User: A phenylalanine stands at the end of a tyrosine-rich stretch of the target, Dmd, and a nanobody is modelled against it.

Target sequence: MKTKKEIKEQRKELKDSATSVSLVKKGDKRIASPSRICSLCGQQLSGMNYTKGKALSKVNHFHLQYSKYIYFDICADINNCYKNLRKRGEMD

Starting nanobody: EVQLVESGGGLVQPGRSLTLSCAASGFTFGTNVAGWYRQAPGKQRELVAAIVRGVTKYADSVKGRFTISRDNAKNSIYLQMNSLRPEDTALYYCAAFNFGTKEMYWGQGTQVTVSS

Predicted starting complex, target first:
Amino acid sequence: MKTKKEIKEQRKELKDSATSVSLVKKGDKRIASPSRICSLCGQQLSGMNYTKGKALSKVNHFHLQYSKYIYFDICADINNCYKNLRKRGEMD
Amino acid sequence: EVQLVESGGGLVQPGRSLTLSCAASGFTFGTNVAGWYRQAPGKQRELVAAIVRGVTKYADSVKGRFTISRDNAKNSIYLQMNSLRPEDTALYYCAAFNFGTKEMYWGQGTQVTVSS
Repeated sequence: MKTKKEIKEQRKELKDSATSVSLVKKGDKRIASPSRICSLCGQQLSGMNYTKGKALSKVNHFHLQYSKYIYFDICADINNCYKNLRKRGEMD
Repeated sequence: EVQLVESGGGLVQPGRSLTLSCAASGFTFGTNVAGWYRQAPGKQRELVAAIVRGVTKYADSVKGRFTISRDNAKNSIYLQMNSLRPEDTALYYCAAFNFGTKEMYWGQGTQVTVSS
């Protein structure tokens, strides 16, 4: 069972270790993937804009770049992580 | 010195399964980010799957068919590939990123060929 402290520490570690951190706002169409998922809570962060056939941000999130080849995403709002983890039974 | 060594590639028929393994030395997968990439002839290298702290992500083309996992006791990651298709044919690379040193590591690759 995860705690709020653990989630705060994990988010800090992921952001601090990234080469760059970008805020991606809901509605942004400049993203490459319609299947972005929050690394901590599993929240779907992007989807397909079927009218245009391009990816679309569905939720405010941080895009964490580690290298040219590796990047991850997390919810911008930590409370969204708490809510989702509780809903999944992974947080008290 | 860091080494990543892939194994488990081969020639298989469409619809069959393979398990790729990647063992690390000089590097501990642990909480670091790691993953599998692939490159088909004439194409750019693409992410297949990645894992960080028990959270996974997949390319759209393999979601639901491939599963990445990590075994910290063996200091290894795996890629379970089910329902293989000819378009999965590629050289598959193990990759890892050390959070502390900010260095990216690659294996030599293992060939997967899916053909009748």

How do they meet?

Model: That phenylalanine is the target's F72, and the binder's CDR2 loop covers it. The binder's CDR3 and framework meet the neighboring target residues Y66, S67, Y69 and I70, while both loops also reach a target helix carrying E13, L14 and S17. Numbering runs sequentially along each chain, without an antibody scheme. All structures and shifts in binding here are computed predictions, not laboratory measurements.

User: Binder V52 touches target L14 and F72, and binder V55 touches target S39 and L40. What does V52I+V55T do?

Model: It ranks about level with the start, which stays the best design so far. I52 keeps the same partners, while T55 trades target L40 for F72. Both side chains remain beta-branched, which may explain the similar fit.

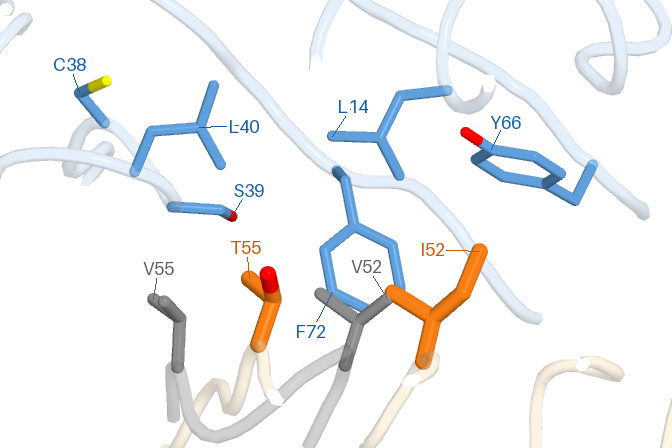
V52I+V55T near target L14, S39, L40 and F72, with old side chains gray, new ones orange and target residues blue. The close-ups each come from a single predicted structure, whose polar contacts are dashed; some don't hold up in repeat predictions, and the text doesn't count them.

User: And V55T alone, at that contact with target S39 and L40?

Model: Predicted binding is essentially unchanged, so the start stays. The threonine hydrogen-bonds to the target's S39 backbone but leaves L40, perhaps an even trade of nonpolar for polar contact. Elsewhere, binder R45 gains target Y69 and binder F97 loses target S67.

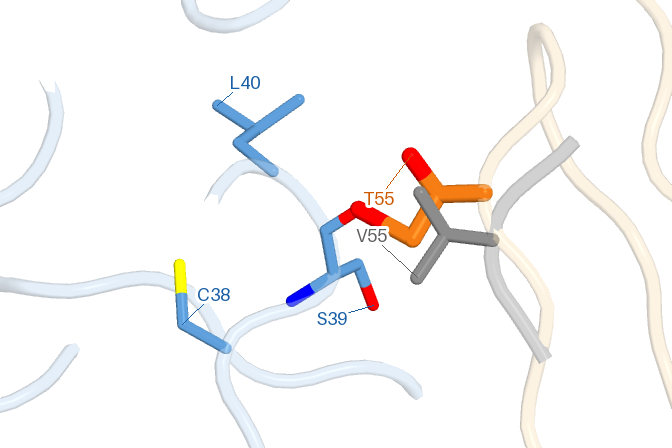
V55T beside target C38, S39 and L40.

User: Binder K57 lies against target Y71 and hydrogen-bonds to its backbone. What about changing it along with V55, as V55I+K57V?

Model: This mutant ranks worse. Its placement on the target is uncertain, so no new contacts can be read. Valine's inability to match lysine's reach is a plausible cause, but neither change is isolated.

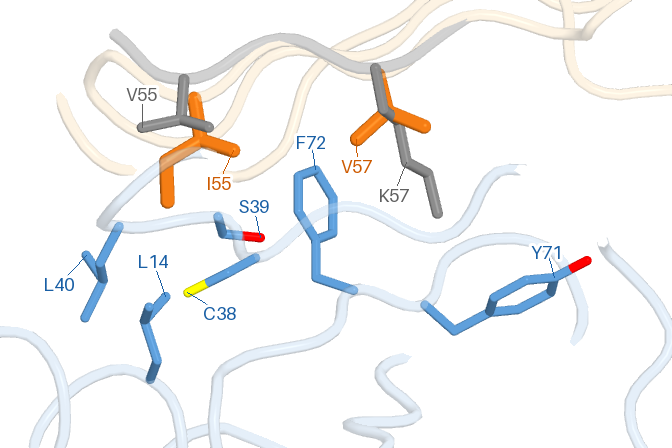
V55I+K57V laid onto the earlier pose, near target S39, L40, Y71 and F72.

User: Binder F97 rests on target Y66 and S67. How does K57L+F97V fare?

Model: It ranks about the same and is not kept. The binder shifts: L57 meets target S39 and F72, V97 meets target S67 and I70, and binder L47 reaches F72. New nonpolar packing may offset the lost bond to target Y71.

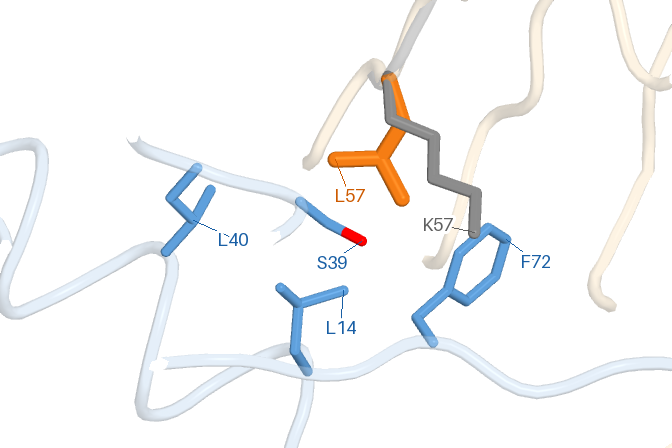
K57L near target S39, L40 and F72, with the old binder laid onto the new pose.

User: What about K57W+K102T, changing the partner of target Y71 and a CDR3 lysine with no steady contact?

Model: The mutant is predicted to bind worse, and no reliable arrangement emerges. A rigid indole may fit poorly where the flexible K57 lies, though K102T could contribute.

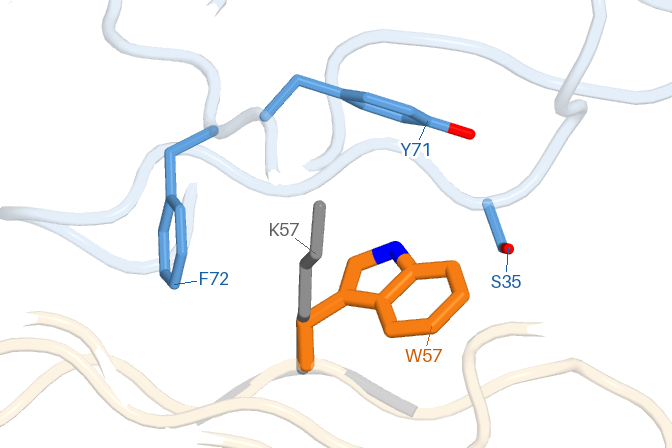
K57W laid onto the earlier pose, near target S35, Y71 and F72.

User: What does V52I do by itself, where the valine meets target L14 and F72?

Model: It ranks better and becomes the best design so far. I52 keeps those partners and also reaches target Y66, so the extra carbon probably fills nonpolar space between helix and strands. Alongside V55T, neither that contact nor the gain appears, suggesting that the benefit depends on its neighbors.

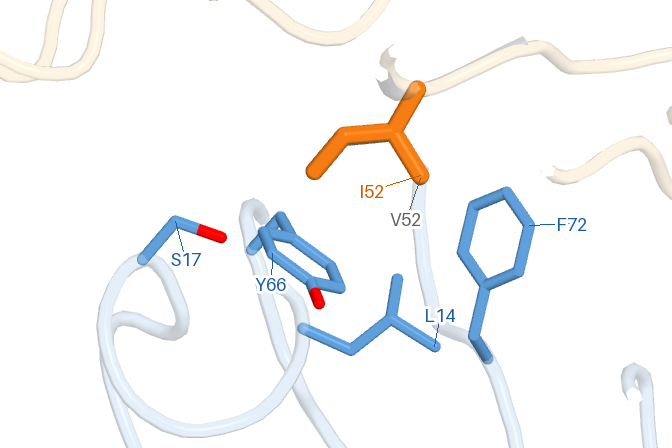
V52I among target L14, Y66 and F72, with the old binder laid onto the new pose.

User: Binder F97 touches target Y66 and S67, and binder F99 touches target S17 and Y66. With I52 in place, what does F97Q+F99R do?

Model: It ranks worse. Q97 hydrogen-bonds to the target's Y66 backbone and R99 keeps S17, but neither packs against Y66. Binder Y37 also loses its bond to target Y69. Polar side chains seem a poor substitute for rings on this aromatic surface.

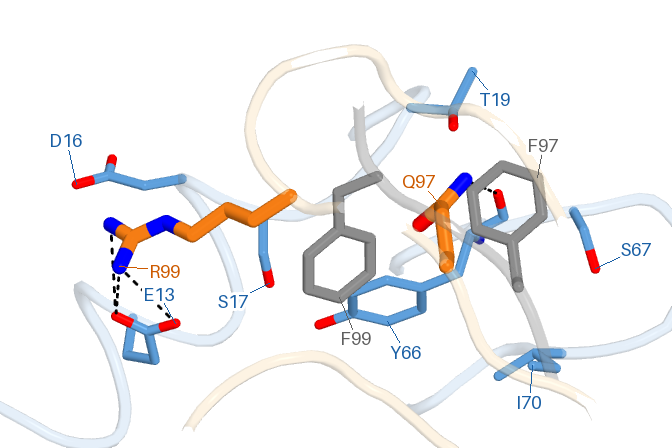
F97Q+F99R near target S17, Y66 and S67.

User: Binder G30 in CDR1 and G54 in CDR2 make no lasting contact. What about G30S+G54S?

Model: This one is predicted to bind better, and both serines join I52 in the best design so far. S54 hydrogen-bonds to target Q10, binder K102 gains a bond to target T19, and S30 stays out of contact. The hydroxyl reaching the helix is a likely contributor, although the two changes cannot be separated.

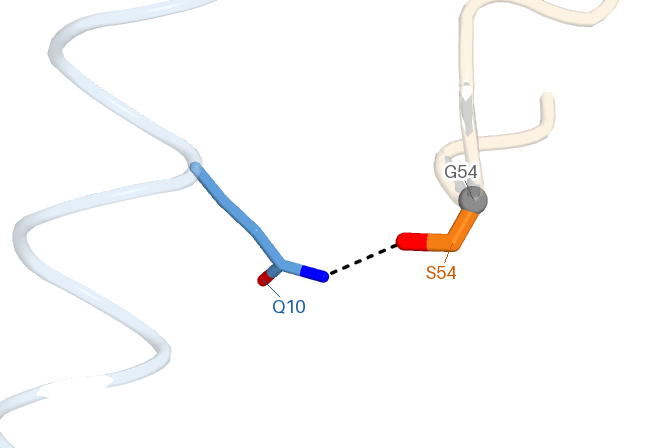
G54S beside target Q10.

User: Binder V33 in CDR1 now touches target Y66 and I70, and S54 has that bond to Q10. How does V33W+S54H do?

Model: It ranks far worse, with no dependable placement. Tryptophan is probably too large for the valine's space, and histidine may not reproduce the serine's bond.

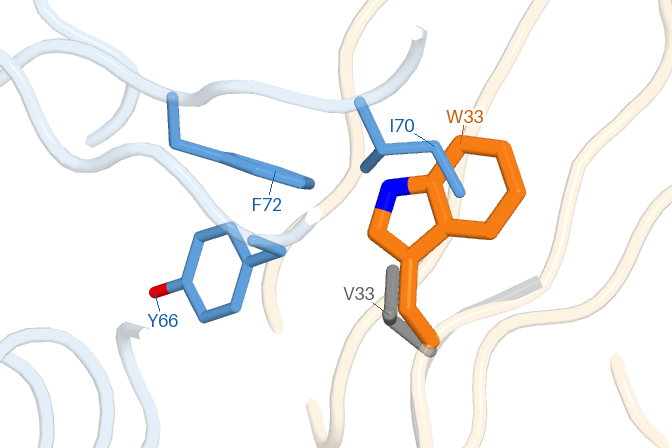
V33W laid onto the earlier pose, near target Y66, I70 and F72.

User: And S54G+F97Y, changing the partner of target Q10 and the ring on target Y66 and S67?

Model: Predicted binding is worse. G54 only grazes Q10, and binder K102 loses its bond to target T19. Y97 keeps the ring's partners and adds a hydrogen bond to the Y66 backbone. The result fits a useful role for S54, but the tyrosine may also carry a cost.

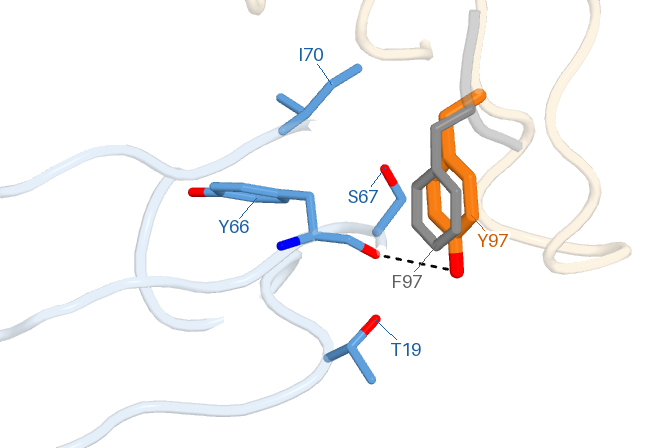
F97Y near target T19, Y66, S67 and I70.

User: What about F97W+F99Y, at the two binder rings that share target Y66?

Model: The mutant is predicted to bind far worse. W97 keeps its partners and bonds to the Y66 backbone, but Y99 retains only target S17. Binder I52 loses target L14, and the bond to target T19 disappears. The larger rings may disturb the seating of both loops.

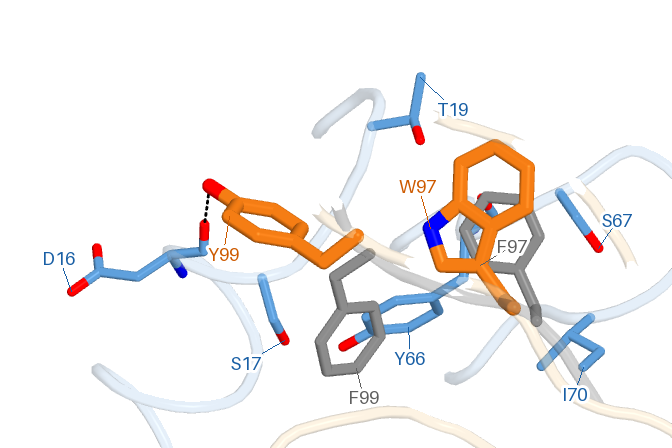
F97W+F99Y near target S17, T19, Y66 and S67.

User: Binder A50 in CDR2 sits against target F72. What if it changes together with F97, as A50Y+F97Y?

Model: That ranks far worse. Y50 spreads over target I70, Y71 and F72 and bonds to the Y71 backbone, while binder K57 loses its own bond there. Y97 again bonds to target Y66, and the bond to target T19 is again lost. Despite the added contacts, bulk at position 50 may crowd the interface, though F97Y could share the blame.

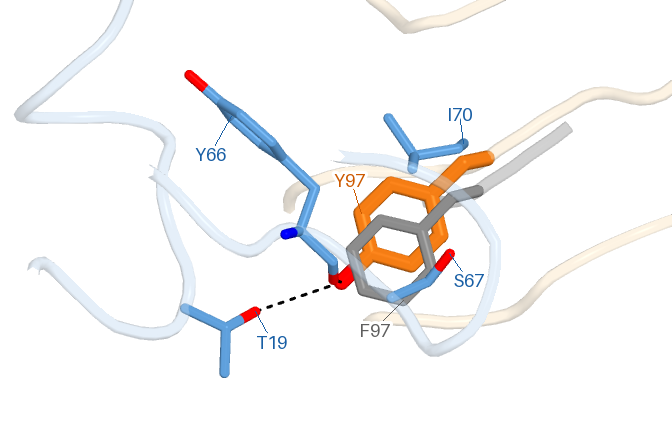
F97Y with target T19, Y66, S67 and I70.

User: How about V33R+F97H, replacing the valine on target Y66 and I70 and the ring on Y66 and S67?

Model: Far worse binding is predicted, and the model cannot place the binder with confidence. Arginine would bring a long, charged side chain into a nonpolar patch, and histidine is more polar than phenylalanine. Either could be responsible.

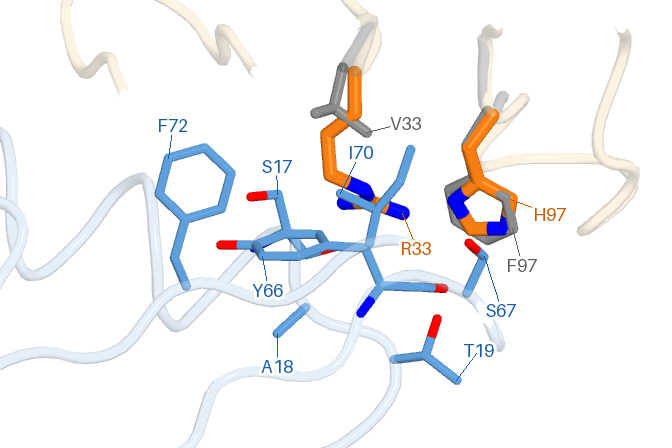
V33R+F97H laid onto the earlier pose, near target Y66, S67, I70 and F72.

User: Binder G100 in CDR3 has no regular partner on the target. What does G100E do?

Model: The ranking hardly moves, and the glycine stays. The glutamate finds no steady partner either, so it probably faces solvent.

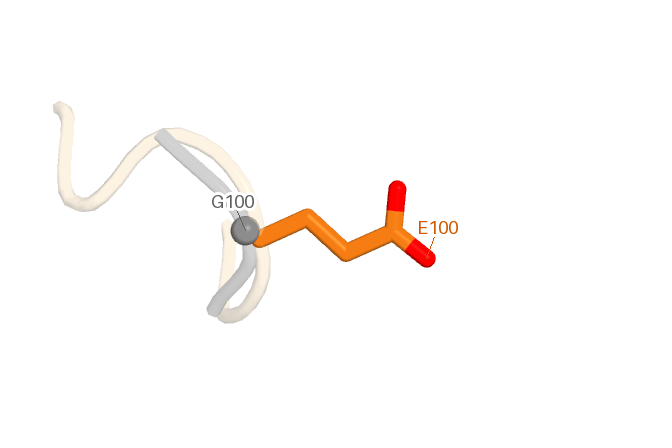
G100E, with no target residue close enough to be drawn.

User: Binder R53 forms a salt bridge with target E13, and binder F99 leans on target S17 and Y66. What about R53N+F99N?

Model: It ranks worse. N53 still hydrogen-bonds to E13, but without the charge pairing, and N99 scarcely reaches S17 or Y66. Losing either the charge or the ring's broad surface could account for the drop.

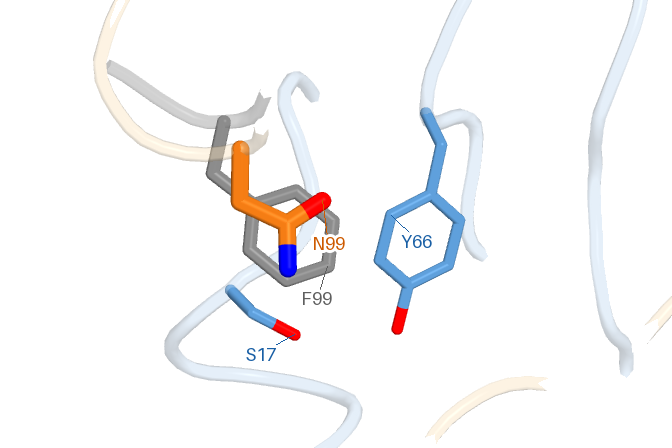
F99N beside target S17 and Y66.

User: Binder I52 touches target L14, Y66 and F72, and binder M104 in CDR3 touches target Y69 and I70. How does I52L+M104L fare?

Model: It is predicted to bind better and becomes the best design so far. L52 keeps the same partners, while L104 lies on target S67 and Y69. Binder Y37 gains target I70, and binder V55 leaves target S39. Both positions stay hydrophobic, so a closer match of shape is the likely reason, though neither leucine can be credited alone.

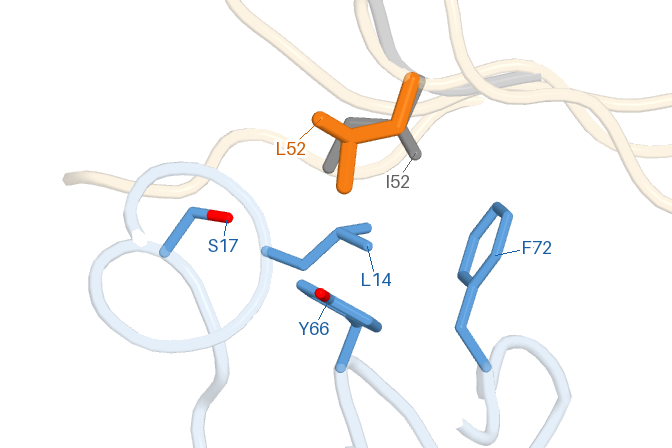
I52L among target L14, S17, Y66 and F72.

User: Binder S54 bonds to target Q10, and binder V55 now touches target Q10, L14, L40 and F72. What does S54R+V55P do?

Model: This mutant ranks far worse, and its position on the target is unresolved. Proline restricts the backbone and may distort the CDR2 turn, while arginine may be too long for the serine's place.

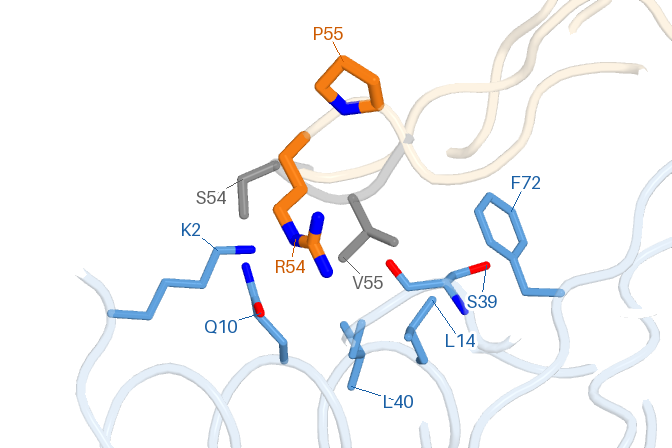
S54R+V55P laid onto the earlier pose, near target Q10, L14, L40 and F72.

User: Which design ranks best overall?

Model: The one carrying G30S+V52L+G54S+M104L relative to the start. It is predicted to bind far better than the start, with a confidently modelled interface.

Final sequence: EVQLVESGGGLVQPGRSLTLSCAASGFTFSTNVAGWYRQAPGKQRELVAAILRSVTKYADSVKGRFTISRDNAKNSIYLQMNSLRPEDTALYYCAAFNFGTKELYWGQGTQVTVSS

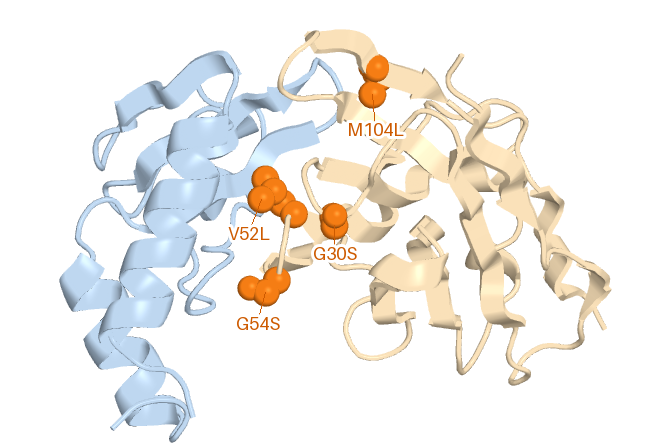
The whole final complex, with the target pale blue, the binder pale orange and side chains that differ from the start as orange spheres.

User: What does this target want from a binder?

Model: The predictions favor compact hydrophobic side chains over the target's L14, Y66, I70 and F72: binder V33, A50, V55 and a leucine or isoleucine at 52. They also favor phenylalanines at binder 97 and 99 against target Y66, and binder Y37, L104 and W106 around target Y69.

Polar contacts border this core. Binder R53 pairs with target E13, the small S54 bonds to target Q10, and binder Y37 and K57 bond to the target backbone at Y69 and Y71, respectively. There is some latitude, since V55T, G100E and K57L+F97V each rank level with the design they come from.

The predictions disfavor mutants with bulk at binder 33, 50 or 57, charge at 33, proline at 55, or larger or polar replacements for the two phenylalanines. These warnings come from paired changes, so individual blame is uncertain. Overall, they favor modest adjustments of shape that preserve the surrounding hydrogen bonds over large side chains that merely add contacts.